# A minibinder on the helical face of a Sel1 repeat protein

The surface covered by this 94-residue minibinder was mostly helical, with tyrosine and tryptophan rings set among charged side chains. It belonged to a Sel1 domain repeat-containing protein from Candidatus Amoebophilus asiaticus. Every structure and outcome here was predicted by computation, and none was measured.

Target sequence: MYQYGESVDKDYVKVVGWYQKAAAQGLARAQHNLGILYANGRGINKDEEQAVAWHQKAAEQGNMYAQNNLGDMYHKGWGVEKNDIKALKWYERAASQGDAEVQYNLERMYYNGWG

Starting binder: MSKSKEEKELEKAAEEALEELEEKGDLELIVKLLEGIPRVIEALGLDYDINRALYYALLALAEKAEEDEDYEEFTDEEIDSAIKKAIKKMKKEQ

The two are predicted to dock like this:
Amino acid sequence: MYQYGESVDKDYVKVVGWYQKAAAQGLARAQHNLGILYANGRGINKDEEQAVAWHQKAAEQGNMYAQNNLGDMYHKGWGVEKNDIKALKWYERAASQGDAEVQYNLERMYYNGWG
Amino acid sequence: MSKSKEEKELEKAAEEALEELEEKGDLELIVKLLEGIPRVIEALGLDYDINRALYYALLALAEKAEEDEDYEEFTDEEIDSAIKKAIKKMKKEQ
Repeated sequence: MYQYGESVDKDYVKVVGWYQKAAAQGLARAQHNLGILYANGRGINKDEEQAVAWHQKAAEQGNMYAQNNLGDMYHKGWGVEKNDIKALKWYERAASQGDAEVQYNLERMYYNGWG
Repeated sequence: MSKSKEEKELEKAAEEALEELEEKGDLELIVKLLEGIPRVIEALGLDYDINRALYYALLALAEKAEEDEDYEEFTDEEIDSAIKKAIKKMKKEQ
């Protein structure tokens, strides 16, 4: 099912619509989720620059998963020019909130000399 | 391609309920439902109908609110329970 269909993707168009309404009103959770959908192209055309823009808004509001994802996008150059200095800064902000996966990413940056 | 009369009425009811929540400024509830329902539907391999799932979850929450005269806000556990009820109902309809 998950891999089979336009019907699954069309239902995600409705999910995107609701996230767009909530994100436009400033809900960081919705902005983060909309960024993910743009990055993956679920229910909306894939657009990594839009994904960065929405993750940035959520990250600025302190959403730690958006901060982590934005770090990934700077580290890999997805939708933005690759920049490990910015990636490290976003990972550090997310890590200050205590999430173990985020702290692992920060340790990877230091261990490999990125940033 | 055309939806049944029941499906059109269900979709309209779901949209009206969500608009009412939006007018009351309860966007956090809408987002919490949207975070849970699609993920569970996909994990279970169900046919996807977000409006029906949202409607069933909203009905479960409305029933809970009516049972509790001192109703205030739904906890994460109540939201998760409503999502499970909505999914269970959709599984029966498959």

The binder's second helix ran across the target's Trp18, Tyr19 and Tyr12, with salt bridges to its Arg29 and Arg42, while the first and third helices added flanking contacts. Each mutant was built on, and compared with, the best design so far, called the reference.

## The third helix and the Tyr12 patch

Predicted binding by the Leu54Phe mutant trailed that of the reference. The leucine had only grazed the target's Trp18, and the phenylalanine found no lasting partner. Binder Asn51 gained a contact, but Leu34, Pro38 and Glu42 each lost one.

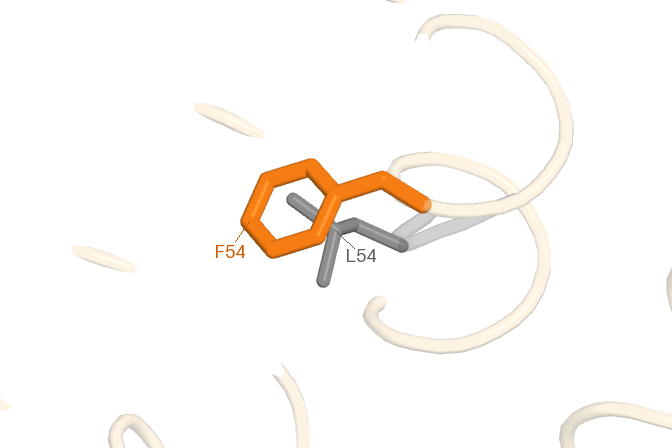
Leu54Phe with the old binder overlaid on the new pose, old side chain gray and new orange; target residues, blue in the close-ups, are too distant to appear here. The close-ups each come from a single predicted structure, whose polar contacts are dashed; the text follows the consensus of the predictions, so the two can differ.

When Pro38Met + Leu54Phe + Lys88Glu was introduced, predicted binding improved, and this mutant became the reference. Pro38 had touched the target's Tyr12, whereas methionine reached both Tyr12 and Tyr19. Binder Asn51 also gained a hydrogen bond to the backbone of target Asp11. Phe54 and Glu88 made no persistent contact. A flexible, nonpolar chain between aromatic rings was a plausible source of the gain, though Pro38Met was never tested alone.

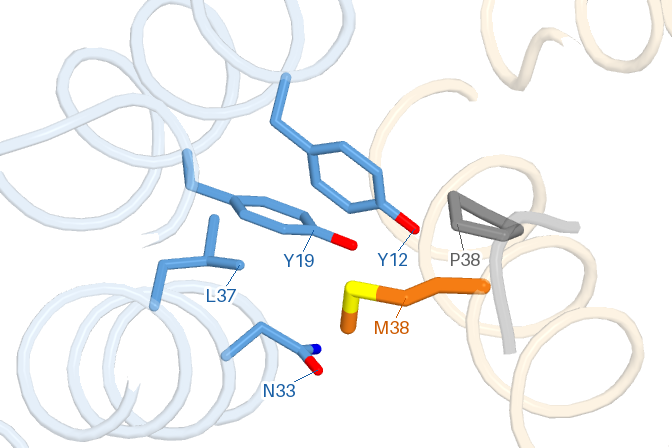
Pro38Met with the old binder overlaid on the new pose, beside target Tyr12, Tyr19, Asn33 and Leu37.

## Along the second helix

Leu27Ile + Val31Ile was a large setback for predicted binding. Binder Leu27 had lain against the target's Trp18, Lys21, Ala22 and Gln25, and isoleucine kept only Lys21 and Ala22. Ile31 retained target Tyr19 and Arg29 but traded Ala30 for Ala22 and Leu27. Branching nearer the backbone may have cost position 27 its reach, although either replacement could have been responsible.

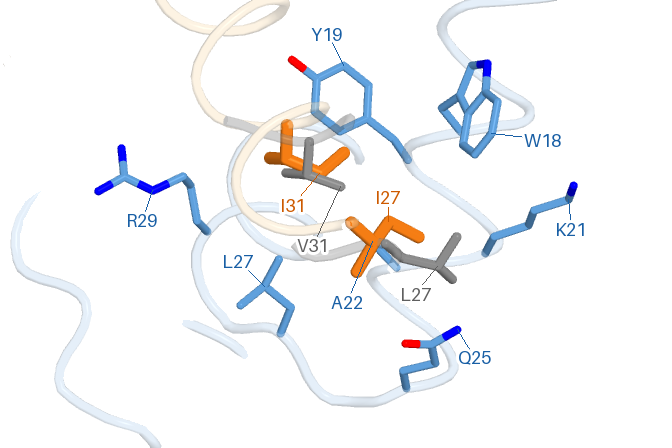
Val31Ile and Leu27Ile among target residues including Trp18, Tyr19, Ala22 and Arg29.

With Glu42Arg, the reference was predicted to remain by far the better binder. The glutamate had formed a salt bridge with the target's Arg42, and the mutant could not be placed reliably on the target. Repulsion between the facing arginines was the likely reason.

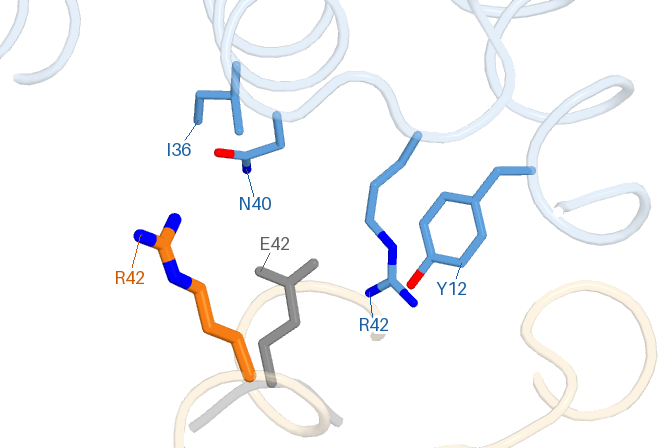
Glu42Arg near target Tyr12, Ile36, Asn40 and Arg42.

Lys32Phe greatly destabilized the modelled complex. The lysine had rested against the target's Arg29 despite their shared positive charge. Phenylalanine kept that contact and removed the charge, but binder Glu35 lost its hydrogen bond to target Asn33. The ring may have disturbed this neighbouring polar network.

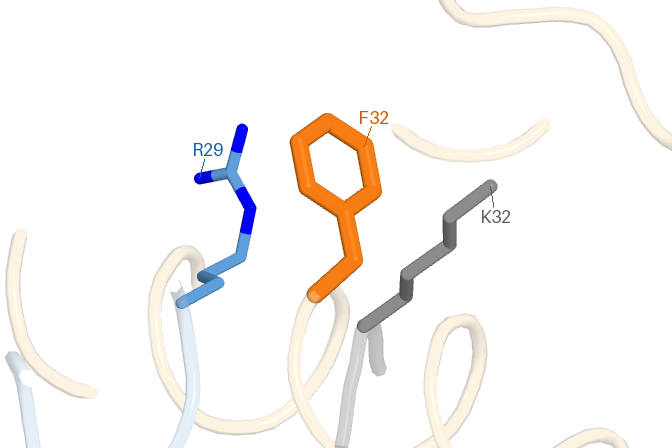
Lys32Phe beside target Arg29.

## Around Trp18

Expected binding by the Leu27Thr + Ile30Leu mutant fell far short of the reference. Both original residues had touched the target's Trp18, and no dependable binding arrangement emerged without them. A shorter, more polar threonine and a reshaped neighbour may have covered the ring poorly.

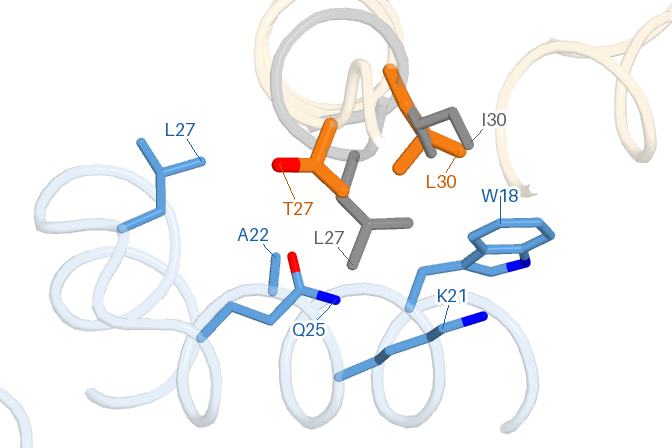
Leu27Thr and Ile30Leu near target Trp18, Lys21, Ala22 and Gln25.

When Leu18Ile + Leu34Ile was introduced, predicted binding weakened sharply. Binder Leu18 had met the target's Trp18, and Leu34 had spanned Val15, Trp18 and Tyr19. The mutant's position on the target was uncertain. Since isoleucine matches leucine in size and greasiness, shape or helix stability probably mattered at one or both sites.

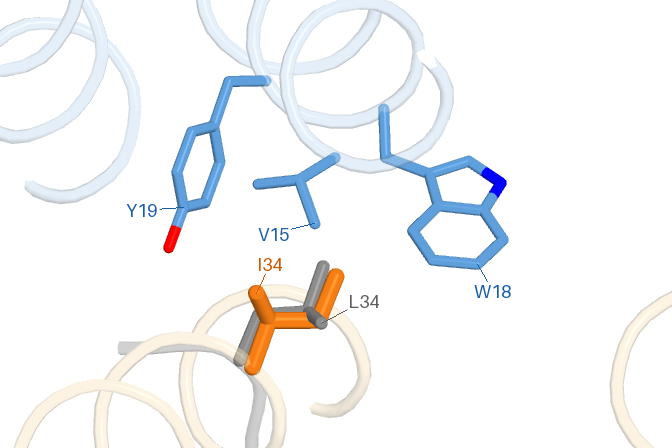
Leu34Ile beside target Val15, Trp18 and Tyr19.

Glu22Ile + Leu27Trp + Glu42Gln was a setback for computed binding. Trp27 kept the leucine's partners and added the target's own Leu27, but binder Ile30 lost touch with Trp18. Ile22 stayed on Trp18 without the salt bridge to target Lys21, and Gln42 gave up the bridge to target Arg42. The extra bulk apparently did not make up for these losses.

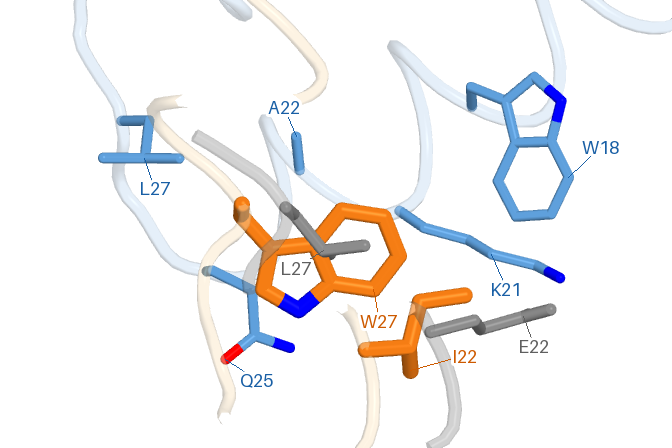
Leu27Trp and Glu22Ile near target Trp18, Lys21, Gln25 and Leu27.

## From Asp11 to Gln25

Against Met38Phe + Ile50Glu + Asn51Asp, the reference was predicted to bind far better, and the mutant had no trustworthy placement. Met38 had contacted the target's tyrosines, Ile50 its Asp11, Tyr12 and Val15, and Asn51 the Asp11 backbone. New negative charges near that aspartate could have been repelled, and a rigid ring at 38 may also have fitted poorly.

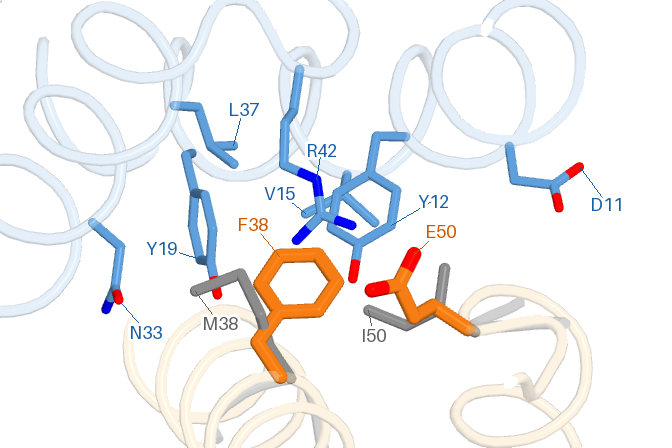
Met38Phe and Ile50Glu with the mutant overlaid on the earlier pose, near target Asp11, Tyr12, Val15 and Tyr19.

Leu27Asn + Ile50Val strongly destabilized the predicted complex. Asparagine hydrogen-bonded to the target's Gln25 and still touched Ala22, but left Trp18 and Lys21. The shorter Val50 lost target Asp11, and binder Glu35 lost its bond to Asn33. The new polar contact seemed a poor exchange for the lost packing.

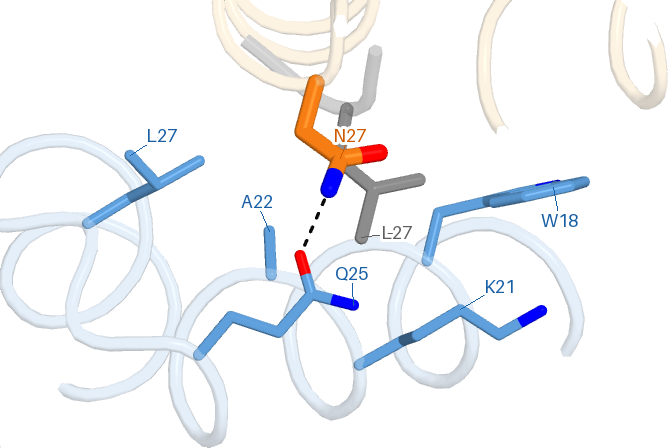
Leu27Asn near target Trp18, Lys21, Ala22 and Gln25.

Modelled binding by the Leu34Ala + Glu42Leu + Tyr55Ser mutant lagged far behind the reference, with no reliable fit to the target. Alanine was probably too small to cover target Val15, Trp18 and Tyr19 as Leu34 had. The mutant also removed the acid facing target Arg42 and a tyrosine that had brushed Lys14, so the cause was not isolated.

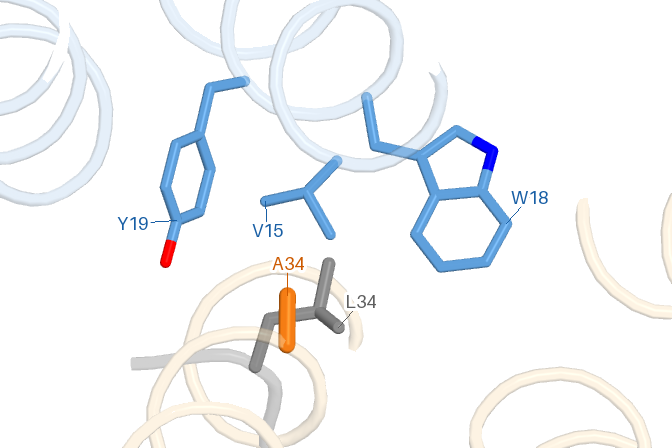
Leu34Ala beside target Val15, Trp18 and Tyr19.

## The target's charged side chains

When Ala17Ile + Glu42Met was introduced, predicted binding improved, making this mutant the reference. Position 17 had no lasting target contact before or after. Met42 exchanged the salt bridge for packing against the target's Tyr12 and Arg42, while binder Leu34 slipped off Val15. Methionine can lie along both a ring and an arginine's hydrocarbon stem, which may have helped, though Ile17 could also have contributed.

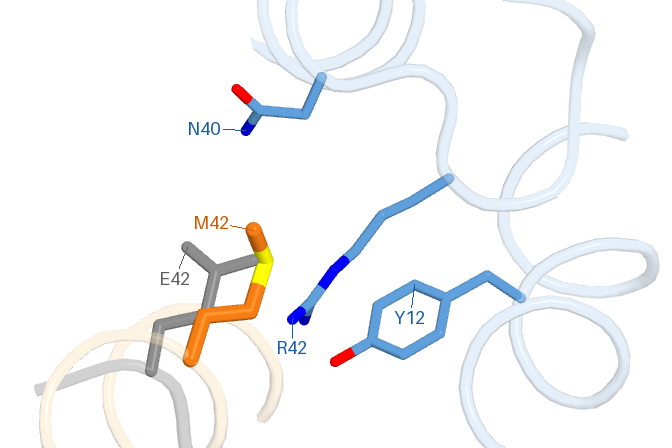
Glu42Met with the old binder overlaid on the new pose, beside target Tyr12, Asn40 and Arg42.

Glu35Lys + Asp49Asn + Asp80Ser was a major setback for expected binding, leaving the complex poorly defined. Glu35 had made a salt bridge to the target's Arg29 and hydrogen bonds to Asn33 and, through a backbone interaction, Tyr19. Reversing its charge probably outweighed any relief from neutralizing Asp49 near target Asp11. Asp80 had made no regular contact.

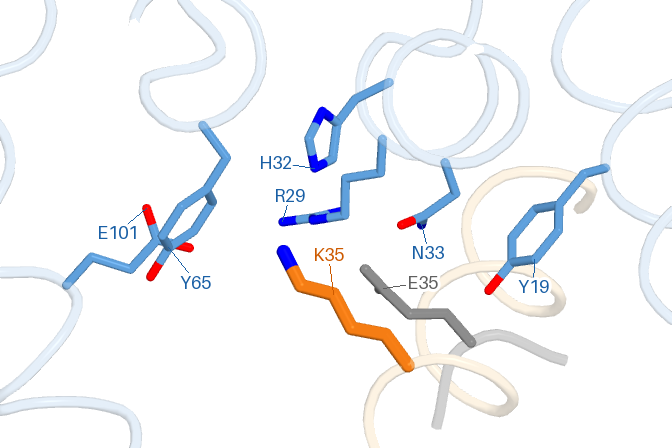
Glu35Lys near target residues including Tyr19, Arg29, His32 and Asn33.

With Glu22Tyr + Arg39Ala, the reference was predicted to stay the better binder. Tyr22 kept the target's Trp18 but lost the salt bridge to Lys21, and binder Leu27 drew away from both residues. Position 39 had no steady partner in either form. Here a ring seemed not to make up for an acid.

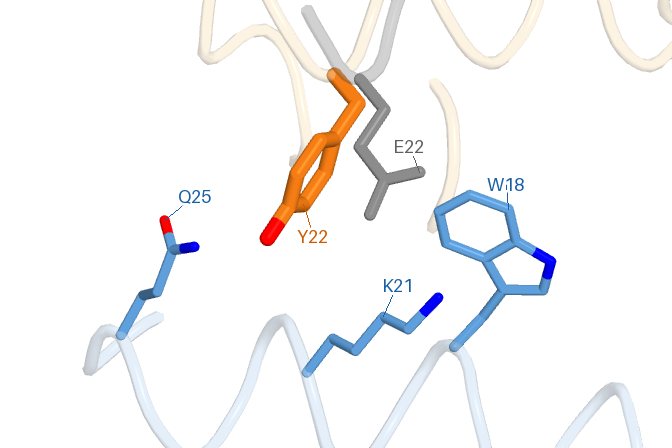
Glu22Tyr beside target Trp18, Lys21 and Gln25.

Val40Leu left the modelled complex about as stable as before and was not kept. Neither side chain engaged the target consistently, which fitted the neutral result.

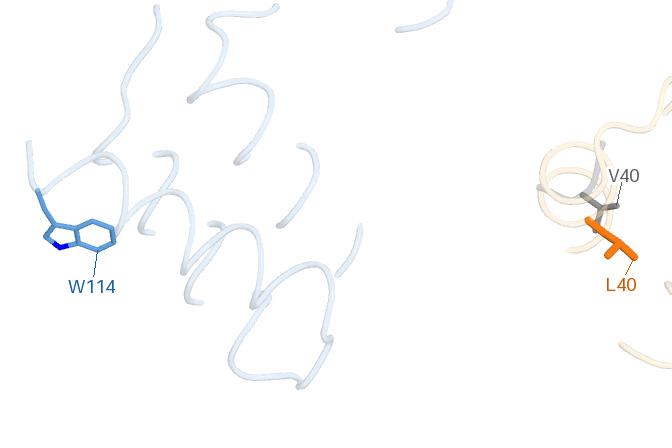
Val40Leu near target Trp114.

Predicted binding by the Glu35Trp + Met42Arg mutant fell well below that of the reference, a large drop. Trp35 touched the target's Asn33 and Ile36 and kept the backbone bond with Tyr19, but lost the Arg29 salt bridge and the Asn33 hydrogen bond. Binder Arg42 left Tyr12 and faced the like charge of target Arg42. Both replacements plausibly worsened the charge match.

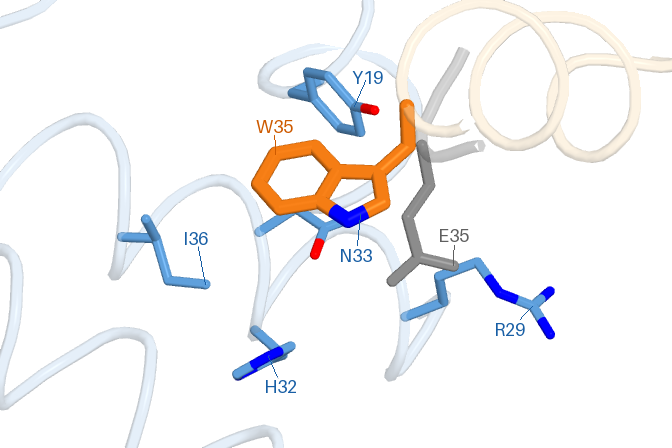
Glu35Trp near target Tyr19, Arg29, Asn33 and Ile36.

## The first helix and the flanks of the second

When Leu21Ile was introduced, computed binding improved, and the mutant became the reference. Neither residue at this first-helix position held a target contact, but binder Leu34 regained the target's Val15. The effect was presumably indirect, perhaps through the way the binder's helices settled together.

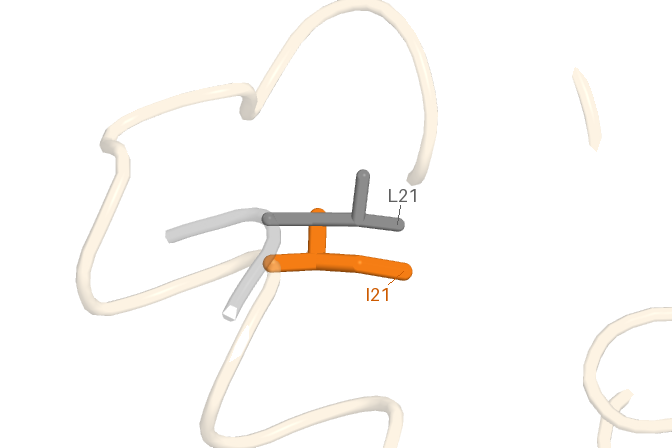
Leu21Ile, with no target residue near enough to be drawn.

Leu27Arg + Glu28Pro + Lys32Arg was a severe setback for predicted binding, and no convincing complex was found. Arg27 put positive charge where leucine had touched the target's Trp18 and Lys21, while Arg32 kept a like charge beside target Arg29. Glu28 had only skimmed target Leu27, but proline could have distorted the helix. Any of these might have contributed.

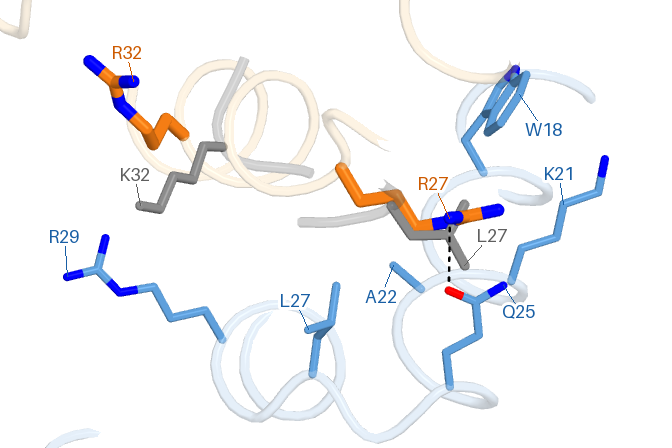
Leu27Arg and Lys32Arg near target Trp18, Lys21, Gln25 and Arg29.

Against Lys32Gln + Arg39Ala, the reference was expected to bind far better, and the mutant's placement was unresolved. Glutamine removed the like charge beside the target's Arg29, and Arg39 had no stable target partner, so the contacts did not explain the loss.

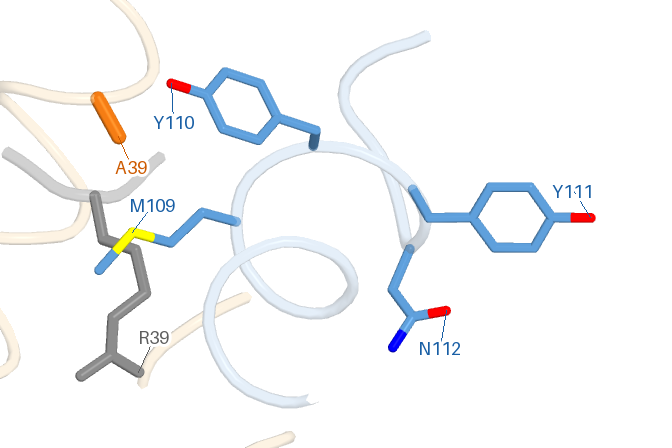
Arg39Ala near target Met109, Tyr110, Tyr111 and Asn112.

## What the target's surface wanted

The best design overall was the Leu21Ile mutant, which carried Ala17Ile + Leu21Ile + Pro38Met + Glu42Met + Leu54Phe + Lys88Glu relative to the start. It was predicted to bind far better than the starting binder, with a confidently modelled interface.

Final binder: MSKSKEEKELEKAAEEILEEIEEKGDLELIVKLLEGIMRVIMALGLDYDINRAFYYALLALAEKAEEDEDYEEFTDEEIDSAIKKAIEKMKKEQ

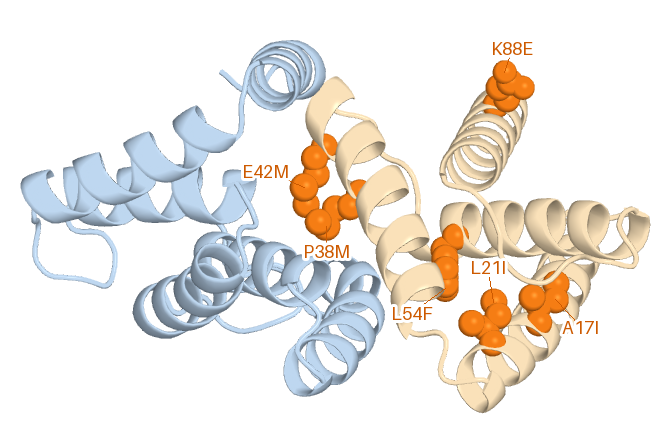
The final complex, with the target pale blue, the binder pale orange and side chains that differ from the start as orange spheres.

The predictions favored closely fitted, nonpolar side chains over the target's aromatic face. Binder Leu18, Leu27, Ile30 and Leu34 covered Trp18, Val31 and Leu34 met Tyr19, and Met38, Met42 and Ile50 gathered around Tyr12. Away from the contact surface, isoleucine was preferred to leucine at 21. Among polar residues, the favored designs kept Glu22 opposite target Lys21, Glu35 opposite Arg29 and Asn33, and Asn51 at the Asp11 backbone. They also kept Lys32, despite its awkward-looking charge.

The predictions argued against arginine at 42 and phenylalanine at 32, each tested alone. With less certainty, because the replacements came in groups, they also disfavored shrinking or reshaping the side chains on Trp18, placing polar residues at 27, adding acids near target Asp11, and giving up the glutamates at 22 and 35.